The binder covered a surface of the large ribosomal RNA subunit accumulation protein YceD that ran from an acidic loop and adjoining strand, across a partly hydrophobic helix, to a nonpolar loop.

Target sequence: MSTMIIPVKNTVKGSQSFDFKVDKGFLEEFGNDFVLDVDCDVHVDEEKKGSWIEVLCKIKGTVVVECDRCLDPLPIEVDQEQLLVVRFDSDPETVEEEDDNVLILPEDQTELDLGQTVYDFICLSIPIVKVHPEGQCNPEMMARLKELEPEETPERNVPFSGLKDLLNKTNKKH

Starting minibinder sequence: GNYYRKFRLRIFKKELAKYKPYLTEKEFEEVIRLIKEKLKKGGKSADVYSFYQDILKPYKDRMKQ

Predicted structure:
Amino acid sequence: MSTMIIPVKNTVKGSQSFDFKVDKGFLEEFGNDFVLDVDCDVHVDEEKKGSWIEVLCKIKGTVVVECDRCLDPLPIEVDQEQLLVVRFDSDPETVEEEDDNVLILPEDQTELDLGQTVYDFICLSIPIVKVHPEGQCNPEMMARLKELEPEETPERNVPFSGLKDLLNKTNKKH
Amino acid sequence: GNYYRKFRLRIFKKELAKYKPYLTEKEFEEVIRLIKEKLKKGGKSADVYSFYQDILKPYKDRMKQ
Repeated sequence: MSTMIIPVKNTVKGSQSFDFKVDKGFLEEFGNDFVLDVDCDVHVDEEKKGSWIEVLCKIKGTVVVECDRCLDPLPIEVDQEQLLVVRFDSDPETVEEEDDNVLILPEDQTELDLGQTVYDFICLSIPIVKVHPEGQCNPEMMARLKELEPEETPERNVPFSGLKDLLNKTNKKH
Repeated sequence: GNYYRKFRLRIFKKELAKYKPYLTEKEFEEVIRLIKEKLKKGGKSADVYSFYQDILKPYKDRMKQ
């Protein structure tokens, strides 16, 4: 259970704001093992709109992952704003909701734990392709990785003589 | 509960739509199916994101700019 808990039934004034920190310990509690470091601030504006609540999450900071190309740390900027619409139902499991920003909670729930949601937003901010901009990879790491590259296989558009070599190898196996 | 799994699936679908241009219709449907099944099985949240990264890994070359 995280520390990113906001009240959803005790707010009678209409709006509140909350501030949370996301550090590596937060991600480790969710079991994350591929993010090298994280430093994000989460600002939450909660506004009660009669029977539903609007929760606006602003997440700003940095997440550090391994560069796909040079393997050195790659800082990624996190700067996102996510609006959640919180509605209540006596049986949330039966509600069909098509909007991707609507969360349906049991009517007796008095608190909302934003931990999983914030974790999801941060992790989904990480692109699938993670590389430094062109020319910004660590040249020492690039050189070391070149030393570890396996030898190239023969080219697929092999000249006629190269084809004979492949056939000879097959014959020798017998 | 189950209502959190439905909410999480919708968040994944919204983000996955960004990668739809790099996948065929069958590939995209398979990725969605795999995420849906992973979320249904439960387990640690990090397992889902490691899995998410792994299932998109074969398409990374298509995403180069």

The binder's first and third helices made most of the contacts, meeting around target Asp120, Leu124 and Ile128. All structures and effects described here were computed, not measured experimentally. Each round modified the baseline, the best design up to that point. Changed residues belong to the binder, and their contact partners to the target.

## Round 1

Arg8 to Tyr was combined with Leu56 to Phe. Arg8 had rested against Gln116 and formed a salt bridge with Asp120, while Leu56 touched Ile128. Predicted affinity fell. Both rings kept these partners, with Tyr8 hydrogen-bonding to Asp120, but the binder shifted, perhaps to accommodate their bulk.

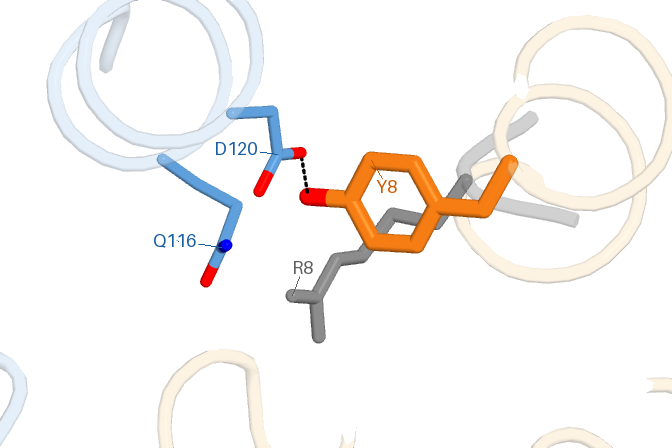
Arg8 to Tyr beside Gln116 and Asp120, with the old side chain gray, the new one orange and target residues blue. Dashes in these pictures mark polar contacts in a single prediction; the discussion ignores those that don't recur across predictions.

## Round 2

Lys14, which lay against Asp100, was changed to Arg, and Asp61, which had no stable contact, to Pro. Predicted affinity rose, and both entered the baseline. Arg14 stayed on Asp100 and added a hydrogen bond to Gln82, plausibly through its broader guanidinium group. Pro61 made no lasting contact, though an indirect contribution remained possible.

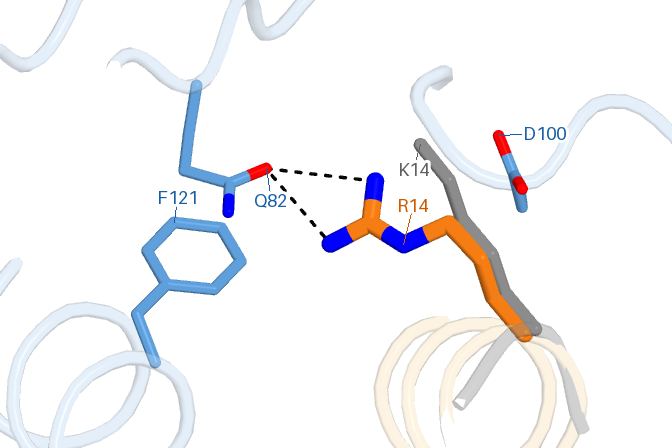
Lys14 to Arg near target Gln82, Asp100 and Phe121.

## Round 3

Glu15 to Tyr replaced a side chain that touched Leu124. The change was predicted to be beneficial and was kept. Tyr15 lay against Phe121, Leu124 and Ser125 and hydrogen-bonded to Gln80 and Gln82. A ring tipped with a hydroxyl probably suited this polar-rimmed hydrophobic patch better than a carboxylate.

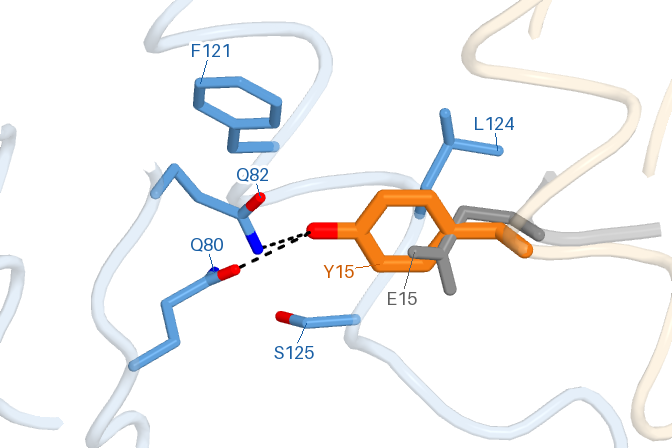
Glu15 to Tyr among target Gln80, Gln82, Phe121, Leu124 and Ser125.

## Round 4

Arg8, the partner of Gln116 and Asp120, was changed to Asn. Predicted affinity decreased sharply. Asn8 only grazed those residues, suggesting that it was too short to replace the salt bridge with a hydrogen bond.

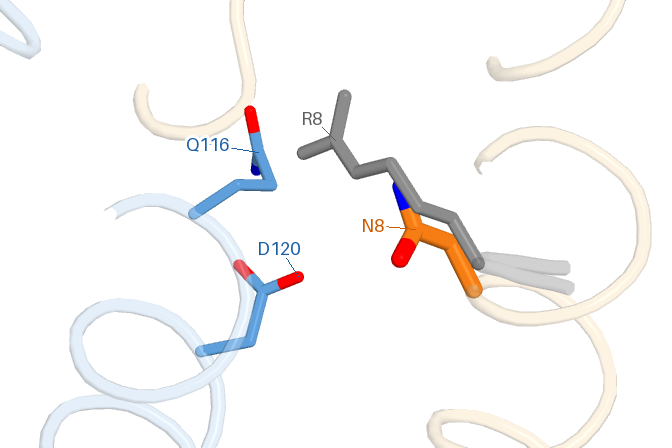
Arg8 to Asn beside target Gln116 and Asp120.

## Round 5

Phe12 to Tyr accompanied Ala46 to Gly. Phe12 had touched Leu124, while Ala46, in a loop, contacted Gly31 and Asn32 and shared a backbone hydrogen bond with Phe30. Predicted affinity increased, and both were carried forward. Tyr12 retained Leu124 and hydrogen-bonded to Asp120, whereas Gly46 lost its contacts. The added bond may have outweighed that loss, although the changes were not tested separately.

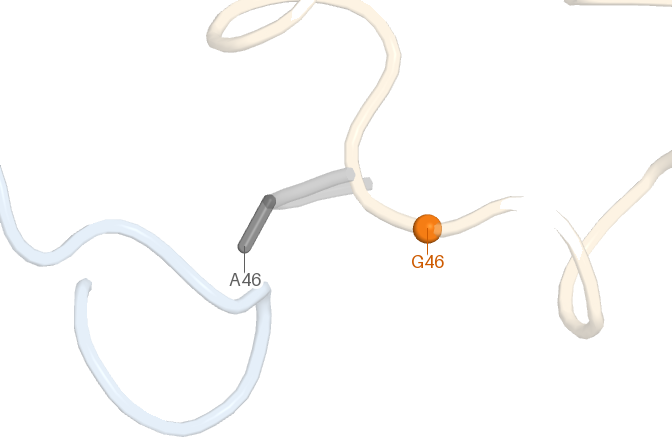
Ala46 to Gly, with the old binder superimposed on the new pose and no target residue near enough to draw.

## Round 6

This round paired Tyr3 to Met with Tyr59 to Asp. Tyr3 had contacted Pro92, Leu105 and Pro106 and hydrogen-bonded to Gln109; Tyr59 had no consistent partner. The pair was predicted to be deleterious. Met3 kept only the prolines, and Asp59 met Ser161 in a shifted pose, close to the like charge of Asp165. Either change could have been responsible.

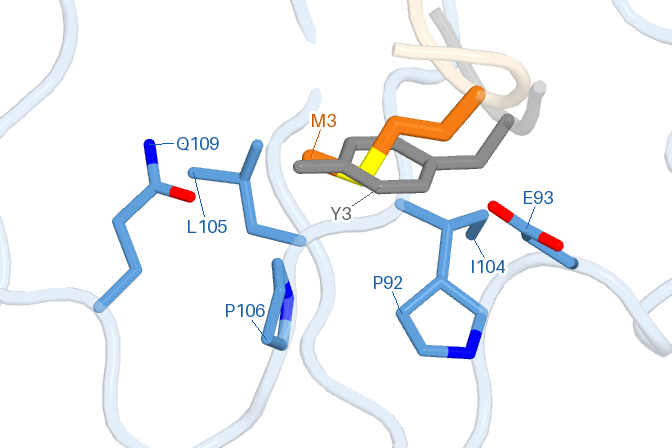
Tyr3 to Met near target Pro92, Leu105, Pro106 and Gln109.

## Round 7

Arg14 to Met and Asp47 to Gly came together. Arg14 had bonded to Gln82 and Asp100, while Asp47 touched Gly31 and hydrogen-bonded to Tyr119. Predicted affinity decreased. Met14 scarcely reached Gln82 and Phe121, and Gly47 had no stable partner, so lost polar bonds at either site were the likely cost.

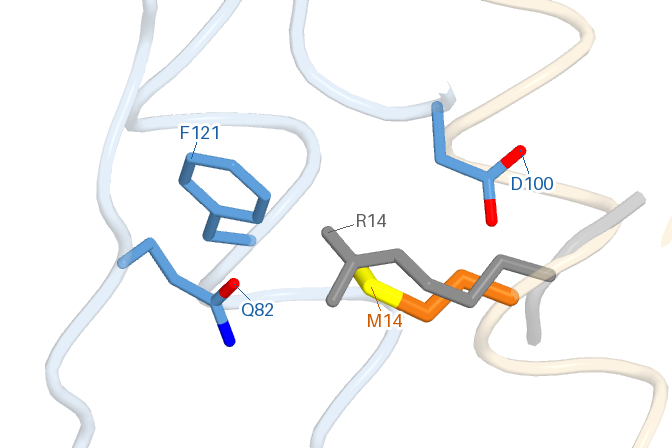
Arg14 to Met beside target Gln82, Asp100 and Phe121.

## Round 8

Tyr49 was changed to Leu and Tyr52 to Thr. Both had touched Leu124, and Tyr49 also contacted Tyr119 and hydrogen-bonded to the Cys123 backbone. A fall in predicted affinity followed. The binder moved, leaving Leu49 against Phe34, Cys123 and Ile126, and Thr52 just brushing Ile128. The smaller side chains probably covered the target helix less well.

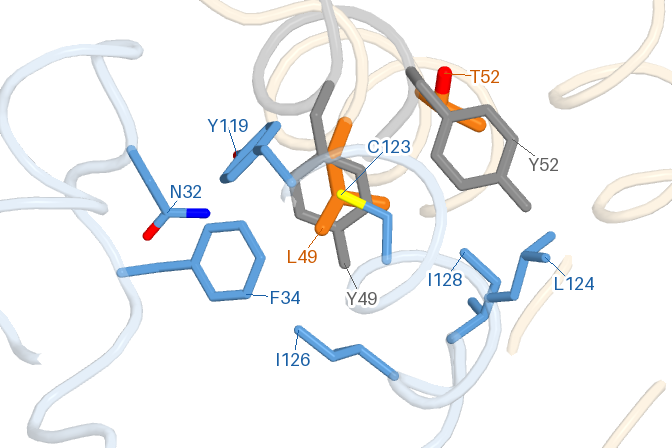
Tyr49 to Leu and Tyr52 to Thr among target Phe34, Tyr119, Cys123, Leu124 and Ile128.

## Round 9

Arg62 to Ile altered a position without a stable target contact. It was predicted to be neutral and was not kept. Ile62 likewise stayed unengaged, and new contacts elsewhere with target Phe160 and Leu167 brought no evident advantage.

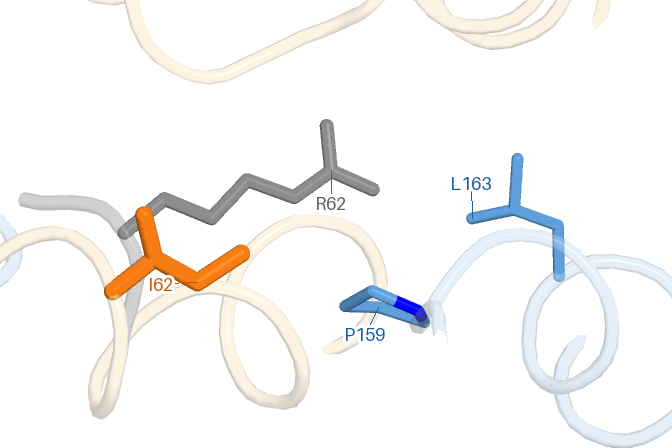
Arg62 to Ile with target Pro159 and Leu163.

## Round 10

Arg14 to Tyr was paired with Gln53 to Arg. Arg14 had engaged Gln82 and Asp100, and Gln53 had leaned on Phe34. Predicted affinity fell steeply. The variant could not be placed reliably on the target, so contacts could not explain the result.

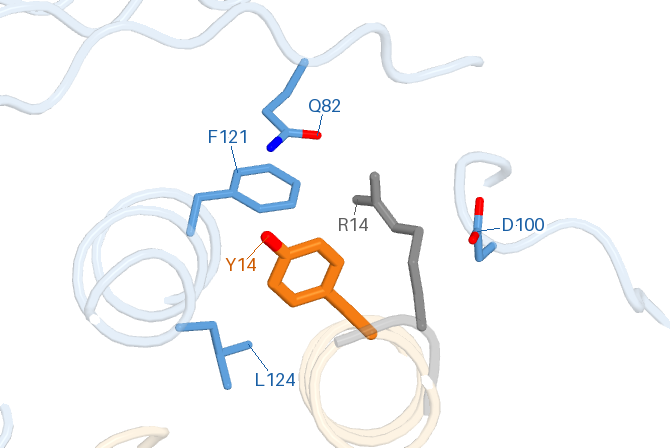
Arg14 to Tyr, overlaid on the baseline pose, near target Gln82, Asp100, Phe121 and Leu124.

## Round 11

Tyr59, which lacked a regular partner, was changed to Asp on its own. This was predicted to be strongly deleterious. Asp59 hydrogen-bonded to Ser161, but the binder shifted, and its Tyr19 and Asp47 lost their bonds to target Ile128 and Tyr119, respectively. The pose had also moved in round 6, suggesting that Tyr59 supported the interface indirectly.

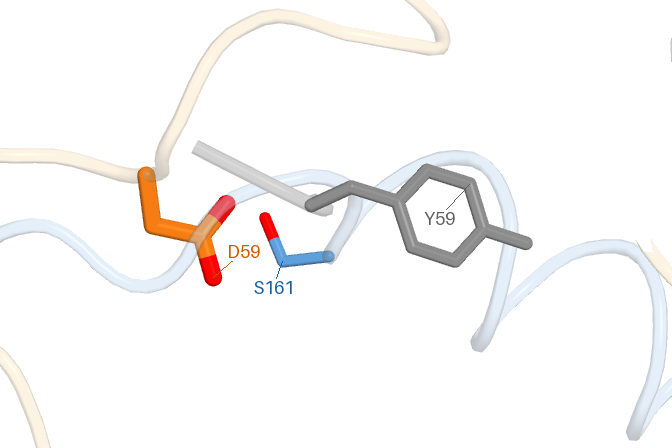
Tyr59 to Asp beside target Ser161, with the old binder superimposed on the new pose.

## Round 12

The changes were Tyr4 to His and Tyr19 to Ile. Tyr4 had touched Leu103 and Gln116 and hydrogen-bonded to Thr117, while Tyr19 lay on Ile128 and bonded to its backbone. Predicted affinity decreased markedly. His4 made only glancing contacts, and Ile19 kept the packing without the bond. Both sites may have needed tyrosine's reach and hydroxyl.

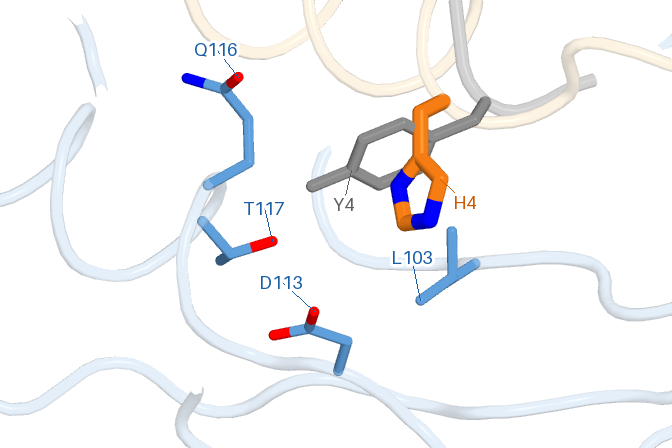
Tyr4 to His near target Leu103, Asp113, Gln116 and Thr117.

## Round 13

Lys60 was changed to Met. The lysine had formed a salt bridge with Asp68, bonded to the Ile128 backbone and touched Ile128 and Val129, close to the like-charged Lys130. Predicted affinity fell. Met60 preserved only the nonpolar contacts and the pose shifted, implying that the amine's bonds outweighed any repulsion.

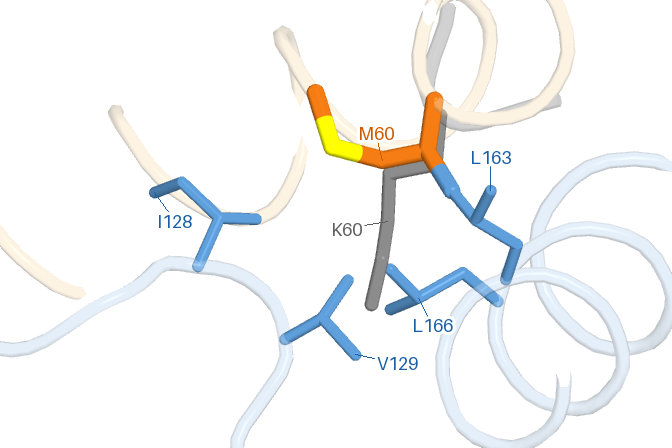
Lys60 to Met near target Ile128 and Val129, with the old binder superimposed on the new pose.

## Round 14

Lys57 to Glu reversed the charge of a residue with no persistent contact. The predicted effect was neutral, and the baseline stood. Glu57 also found no partner, which probably explained the tolerance.

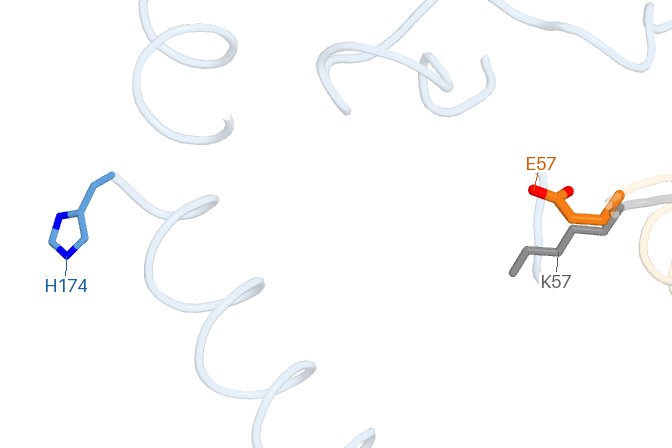
Lys57 to Glu with target His174.

## Round 15

Gln53 to Asn accompanied Asp54 to Phe. Gln53 had rested on Phe34, which Asp54 only skimmed. Predicted affinity was essentially unchanged, and neither was retained. Asn53 grazed Ile128 and Lys130, and Phe54 made no firm contact, suggesting that both positions were peripheral.

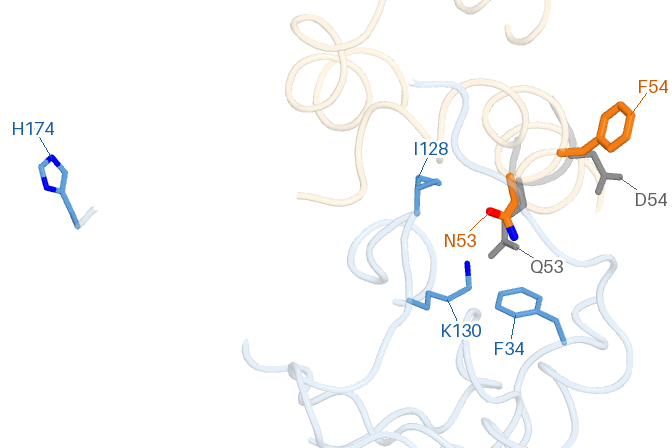
Gln53 to Asn and Asp54 to Phe with target Phe34, Ile128, Lys130 and His174.

## Round 16

Asn2 to His was combined with Tyr19 to Gly. Asn2 had hydrogen-bonded to Glu93, and Tyr19 to the Ile128 backbone. Together they were predicted to be highly deleterious. His2 touched Glu93 without bonding, Gly19 hardly reached Ile128, and the displaced binder lost the bonds from its Tyr4 to target Thr117. Weakened anchoring at either end of the first helix's contact stretch could have been responsible.

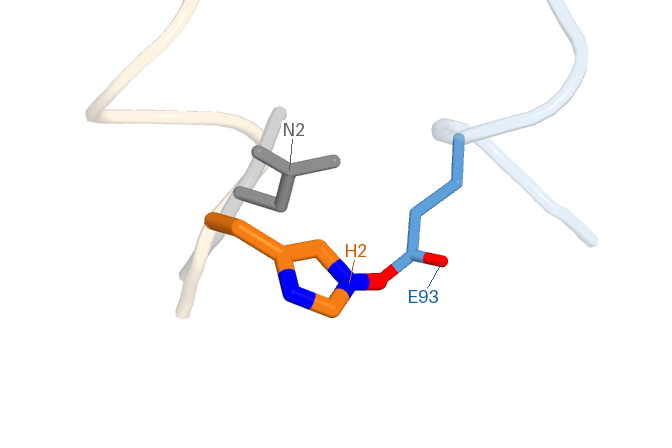
Asn2 to His beside target Glu93.

## Round 17

Arg8 was changed to Gln and Tyr49 to Ile. Arg8 had engaged Gln116 and Asp120, and Tyr49 had covered Tyr119, Cys123 and Leu124. The pair was predicted to be neutral and was not adopted. Gln8 hydrogen-bonded to Asp120, which the shorter Asn had failed to do. Ile49 lost the Cys123 backbone bond but kept the packing and added Phe34. Each apparently preserved much of its predecessor's role, although opposing effects could have cancelled.

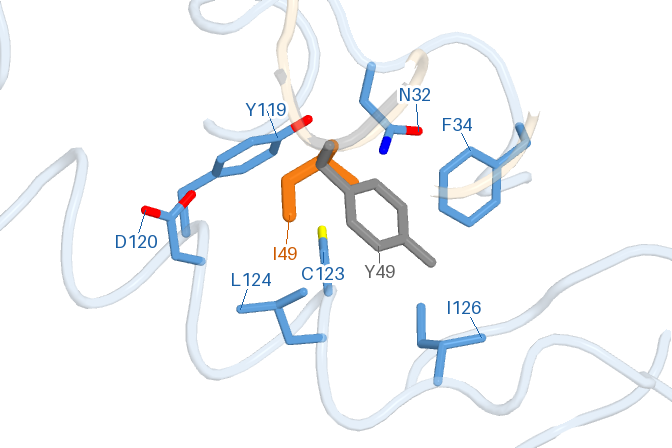
Tyr49 to Ile among target Phe34, Tyr119, Cys123 and Leu124.

## The resulting design and the target's preferences

The best design emerged from round 5 and carried Phe12 to Tyr, Lys14 to Arg, Glu15 to Tyr, Ala46 to Gly and Asp61 to Pro. Its predicted affinity was far above that of the starting design, and its interface was modelled with confidence.

Final sequence: GNYYRKFRLRIYKRYLAKYKPYLTEKEFEEVIRLIKEKLKKGGKSGDVYSFYQDILKPYKPRMKQ

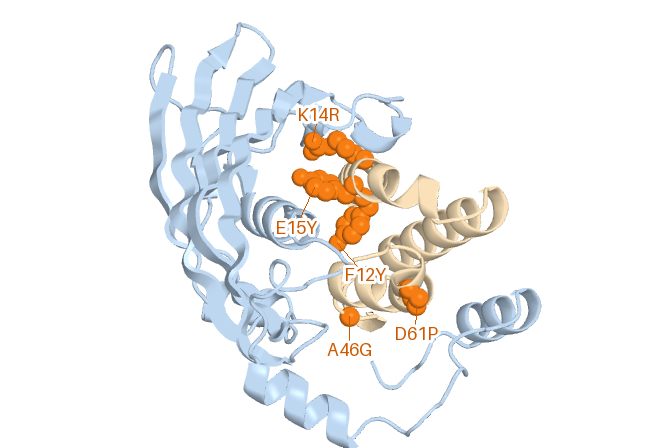
The final complex, with the target pale blue, the binder pale orange and side chains that differ from the start as orange spheres.

Along the binder's first helix, the predictions favored tyrosines that combined packing with hydrogen bonding: Tyr15 at target Leu124 and Gln82, Tyr12 at Leu124 and Asp120, Tyr4 at Leu103 and Thr117, and Tyr19 at Ile128. Only Tyr15 was tested in isolation. They also favored long polar side chains facing target acids: Arg8, or possibly Gln, at Asp120, Arg14 at Asp100, and Lys60 at Asp68. On the third helix, positions 49 and 52 appeared to need enough hydrophobic bulk to cover target Leu124, whereas positions 53, 54, 57 and 62 tolerated some variation.

The predictions argued against shortening side chains until they lost their partners, replacing salt-bridging residues with nonpolar ones, and placing Asp at binder position 59, where a change outside the direct interface displaced the modelled binder.